The starting design was an antibody Fv that sat against a branched-chain amino acid ABC transporter substrate-binding protein from Bacillales, gripping it through VH.

Target sequence: MTVLEVDQIDGMGKSQDGRQLLFMISDHLDWEQEGEHLLVLQEKINAYLSFIESEQYADHYPDEPFHEFVIEIHFLHAPSGKCEEFLSVVGEQLQPFHISIAVGE

Starting design: VH: QVQLVQSGAEVKKPGSSVKVSCKASGGYFRRALISWVRQAPGQGLEWMGWIIAAYDAKNYAQKFQGRVIITADESSNTAYMELNSLKSEDTAVYYCAKRTERLRFIFFKLDTEFKEIWGQGTMVTVSS VL: DIVLTQTPLSLPVSLGDQASISCRSSQSLVDDDDDNLLHWYLQKPGQSPKLLIYKVSNRESGVPDRFSGSGSGTDFTLKISRVEAEDLGVYFCSQEDPNGIRTFGAGTKLELK

Residues are numbered sequentially along each chain, and those labelled VH or VL belong to the binder. CDR-H3 lay across the target's helices, with VH Phe105 against a mostly hydrophobic patch that included Ile45, Leu49 and Val90. CDR-H1 reached the target's loop residues Glu55, Pro65 and His67. All structures and binding outcomes here were computed, and none was measured. Each variant was built on the best design so far, called the template.

Predicted binding for VH Arg30→Asn/Phe105→Ile was stronger than for the starting design. VH Asn30 only grazed the target's Pro65, giving up arginine's hydrogen bond to His67, which bonded to framework VH Glu74 instead. VH Ile105 stayed in the hydrophobic patch, exchanging Leu94 for Phe86 and losing a backbone bond to Gln42, while VH Leu110 gained Phe97. Neither mutation could be credited alone, and both entered the template.

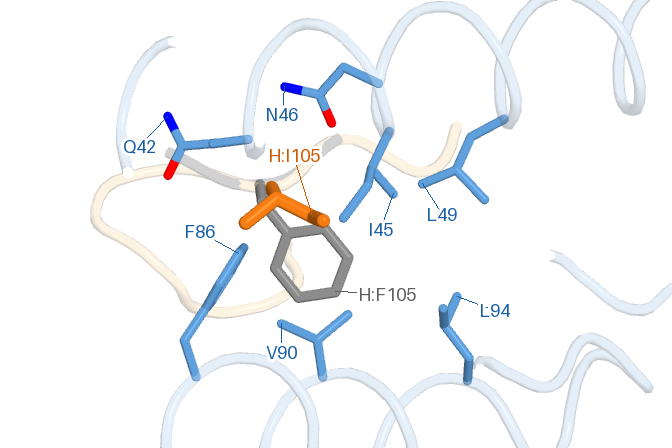
VH Phe105→Ile among target Gln42, Ile45, Asn46, Leu49, Phe86, Val90 and Leu94, with the old side chain gray, the new one orange and the target blue. Only one of the repeated predictions is pictured each time, with dashes for its possible hydrogen bonds; the description keeps to bonds found in a majority of the models.

VH Tyr28→Asp left the binder on par with the template in predicted binding. The tyrosine had rested on the target's Glu53 and Glu55; aspartate touched only Glu55, placing like charges together. The ring seemed dispensable, but the template kept it.

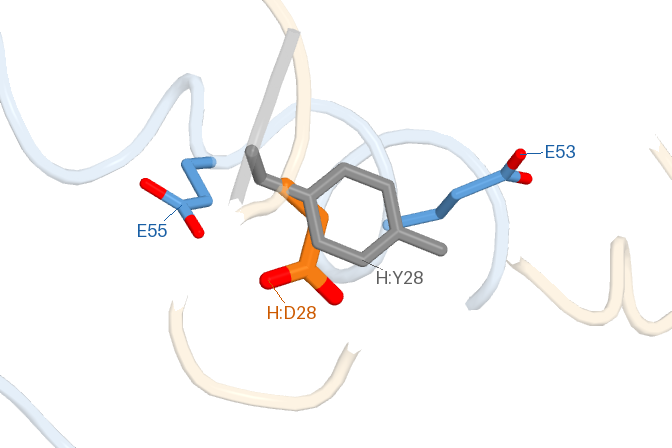
VH Tyr28→Asp beside target Glu53 and Glu55.

The VH Arg104→Gly variant lost much of its predicted affinity and could not be placed reliably. The arginine had only brushed the target's Asn46, too little to explain the loss. Glycine may have made CDR-H3 too flexible here, or removed a useful charge near an acidic surface.

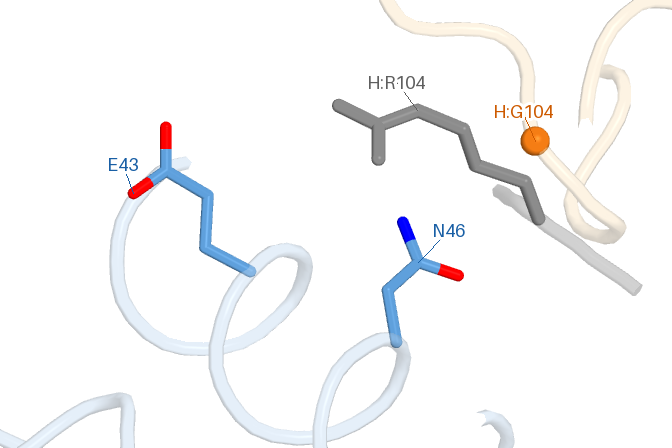
VH Arg104→Gly near target Glu43 and Asn46.

The modelled complex suggested that VH Ala54→Gly scarcely changed binding. Packing on the target's His67 gave way to a backbone hydrogen bond with it, while VH Asn30 bonded to Glu55 and VH Glu74 met Pro65. These exchanges apparently balanced, and alanine stayed.

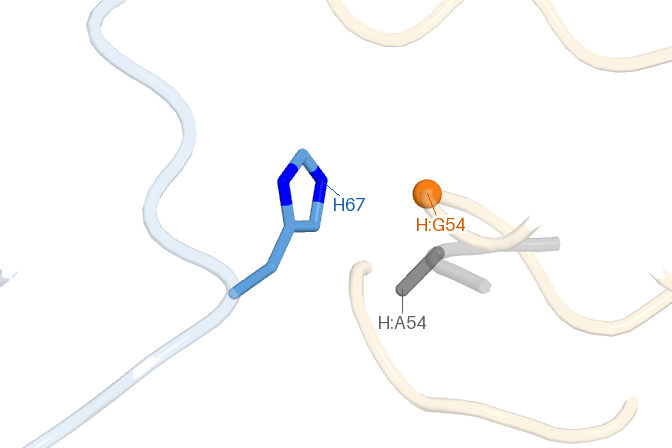
VH Ala54→Gly beside target His67.

VH Arg102→Ile/Ile105→Arg looked like a large step backward in predicted binding, with no dependable pose. It removed a salt bridge to the target's Glu53 and put a charge where isoleucine had met Ile45, Leu49, Phe86 and Val90. Either mutation could have been costly.

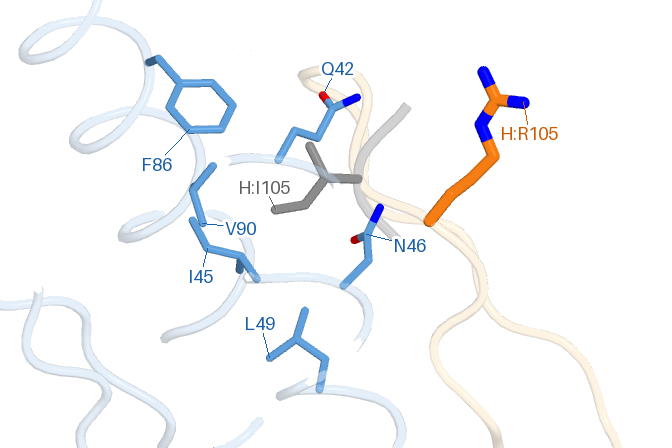
VH Ile105→Arg with target Gln42, Ile45, Asn46, Leu49, Phe86 and Val90.

The VH Ala54→Pro variant was predicted to bind less strongly than the template. Proline made no lasting contact, and the target's His67 lost its bond to VH Glu74 too. Since alanine and glycine both served, proline's rigid ring probably disturbed the approach of CDR-H2.

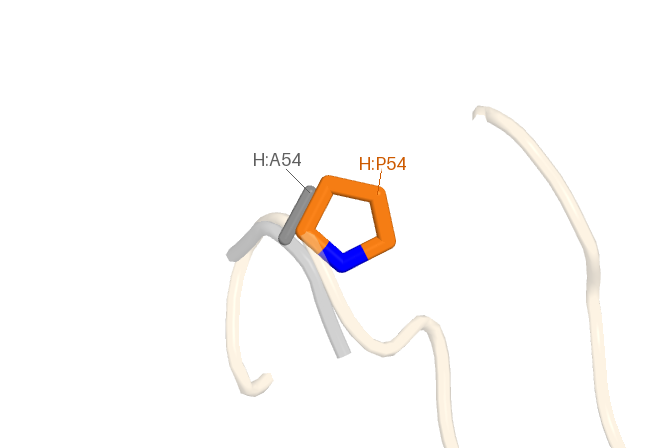
VH Ala54→Pro, with the old binder laid onto the new pose and no target residue close enough to draw.

Computed binding strength for VH Phe108→Gly was far higher than for the template. The ring's packing against the target's Leu38, Leu39, Gln42 and Phe86 vanished, yet the backbone hydrogen bond to Gln42 survived. Lost contacts cannot explain a gain; perhaps shedding bulk let the loop settle more comfortably. This variant became the template.

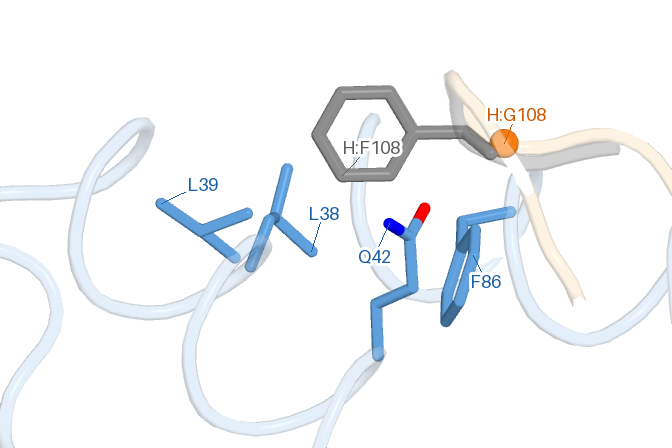
VH Phe108→Gly near target Leu38, Leu39, Gln42 and Phe86.

VH Thr112→Val made the binder superior to the template in predicted binding. Both residues packed on the target's Phe97. Valine has threonine's shape with a methyl in place of the hydroxyl, which presumably suited the aromatic ring better. The mutation was carried forward.

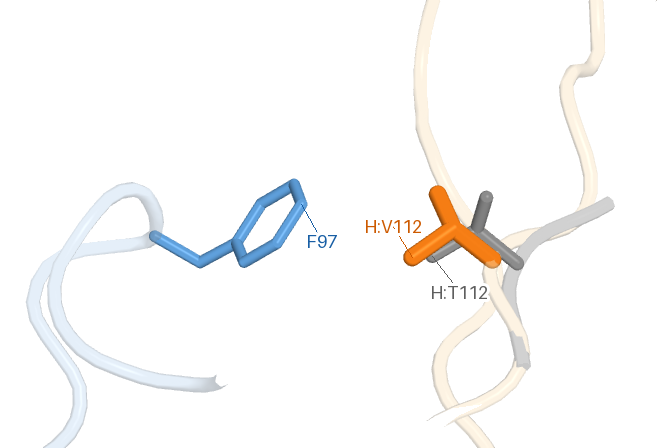
VH Thr112→Val against target Phe97.

The VH Ala53→Lys variant lost predicted affinity. Neither residue held a steady contact, but neighbouring VH Ala54 and Tyr55 lost their hydrogen bonds to the target's His67. New CDR-H1 contacts with Glu55, Ala58 and Asp59 apparently did not compensate. The long side chain may have displaced CDR-H2.

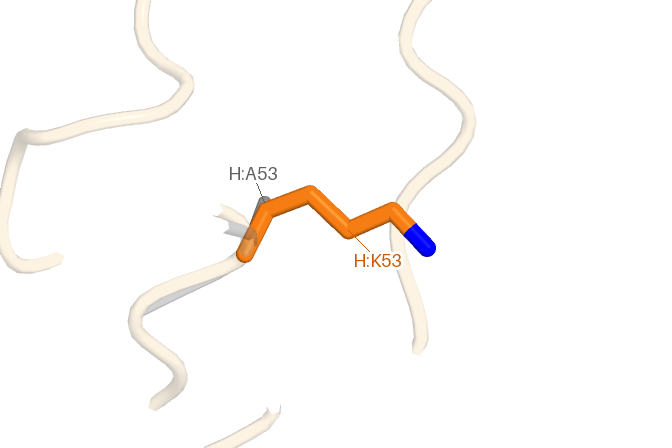
VH Ala53→Lys, with the old binder laid onto the new pose and no target residue near enough to draw.

Modelling suggested that VH Tyr55→Phe greatly loosened binding. Tyrosine had hydrogen-bonded to the backbone of the target's His67 and packed on His67 and His98; phenylalanine kept only His98. Because the two differ by one hydroxyl, that group probably anchored the ring.

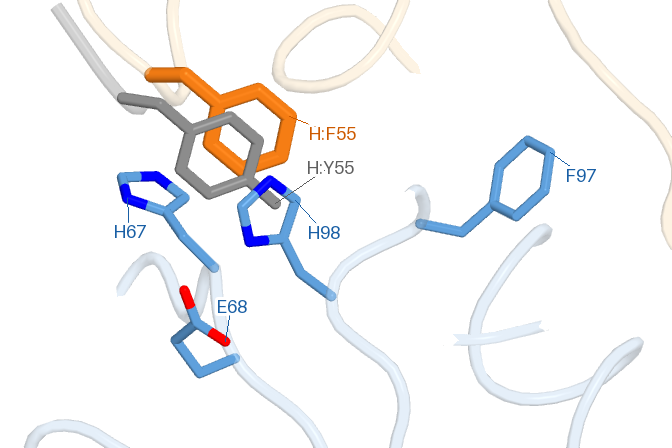
VH Tyr55→Phe with target His67, Glu68, Phe97 and His98.

VH Arg31→Leu looked like a major setback in computed affinity. Arginine had packed on the target's Phe69, whereas leucine just skimmed Phe69 and Glu55. VH Phe29 gained a backbone bond to Glu55, but VH Arg102 lost its salt bridge to Glu53. Arginine's length and charge may both have suited this acidic neighbourhood.

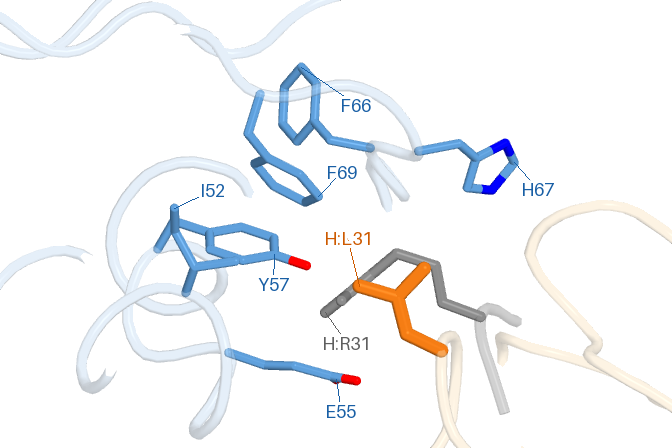
VH Arg31→Leu near target Ile52, Glu55 and Phe69.

The VH Arg31→Leu/Arg102→Lys variant was expected to bind far less strongly than the template. Here leucine did pack on the target's Phe69, but lysine hardly reached Glu53 and formed no salt bridge, despite its charge. Since the leucine mutation had already been costly alone, lysine's share remained unclear.

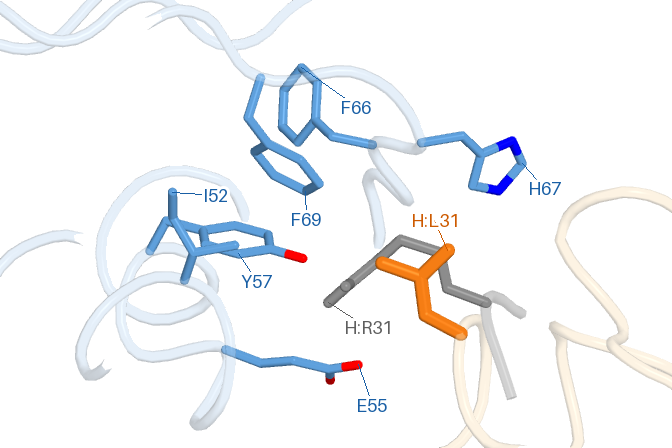
VH Arg31→Leu of the double variant, near target Glu55 and Phe69.

Predicted binding strength for VH Asn30→Arg, which restored the starting residue, was far below the template's. Asparagine had lightly touched the target's Pro65 and His67. Arginine packed on Pro65 and formed a salt bridge with Glu55, but the VH Glu74 bond to His67 and the VH Arg102 bridge to Glu53 disappeared. One new ion pair apparently cost two more useful interactions.

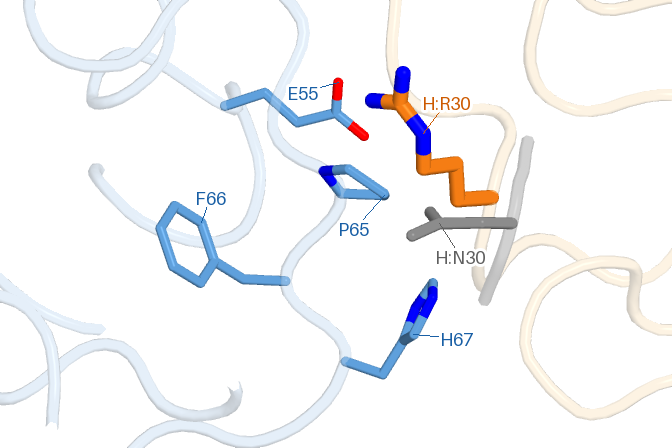
VH Asn30→Arg beside target Glu55, Pro65 and His67.

VH Arg31→Leu/VL Asp33→Leu made the binder much inferior to the template in predicted binding. VH Leu31 traded arginine's packing on the target's Phe69 for glancing contacts with Ile52, Glu55 and Phe69. VL Leu33 grazed Gln93, where aspartate had made no steady contact, and did not rescue the VH mutation.

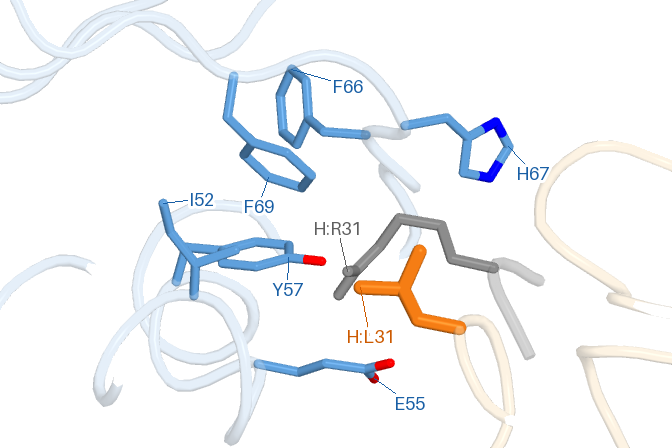
VH Arg31→Leu of the two-chain variant, near target Ile52, Glu55 and Phe69.

The VH Asn30→Gln/Leu110→Gly variant lost a great deal of computed affinity, and its pose was uncertain. VH Leu110 had packed on the target's Gln93, Leu94 and Phe97 and made a backbone bond to Gln93. Losing that side chain was a plausible cause, although the longer residue at VH position 30 may also have mattered.

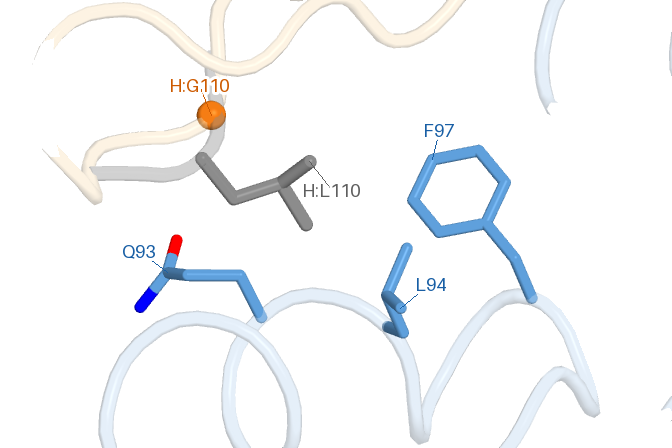
VH Leu110→Gly with target Gln93, Leu94 and Phe97.

The best design overall carried VH Arg30→Asn/Phe105→Ile/Phe108→Gly/Thr112→Val. It was predicted to bind far better than the starting design, with a confidently modelled interface.

Final design: VH: QVQLVQSGAEVKKPGSSVKVSCKASGGYFNRALISWVRQAPGQGLEWMGWIIAAYDAKNYAQKFQGRVIITADESSNTAYMELNSLKSEDTAVYYCAKRTERLRIIFGKLDVEFKEIWGQGTMVTVSS VL: DIVLTQTPLSLPVSLGDQASISCRSSQSLVDDDDDNLLHWYLQKPGQSPKLLIYKVSNRESGVPDRFSGSGSGTDFTLKISRVEAEDLGVYFCSQEDPNGIRTFGAGTKLELK

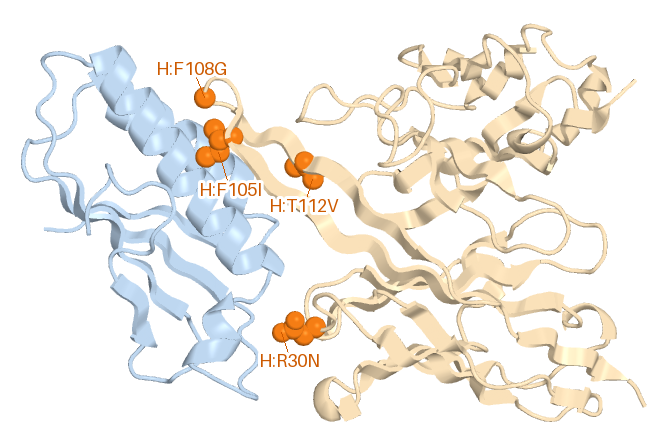
The whole final complex, with the target pale blue, the binder pale orange and side chains that differ from the start as orange spheres.

Against this target, the predictions favored aliphatic side chains in CDR-H3: VH Ile105 on the helical patch around Ile45, Leu49, Phe86 and Val90, and VH Leu103, Leu110 and Val112 around Phe97. Backbone hydrogen bonds to the target's Gln42, Asn46 and Gln93 accompanied this packing, and glycine served better than phenylalanine at VH position 108.

The polar contacts favored arginine: VH Arg102 paired with the target's Glu53, VH Arg104 paired with Glu43 in the final complex, and VH Arg31 lay on Phe69. The target's His67 was best met by the VH Tyr55 hydroxyl, VH Glu74 and a small residue at VH position 54. In VH, the predictions argued against arginine at 30, leucine at 31, lysine at 53, proline at 54, phenylalanine at 55 and glycine at 104, and, less certainly, against charging position 105 or stripping the side chain from position 110.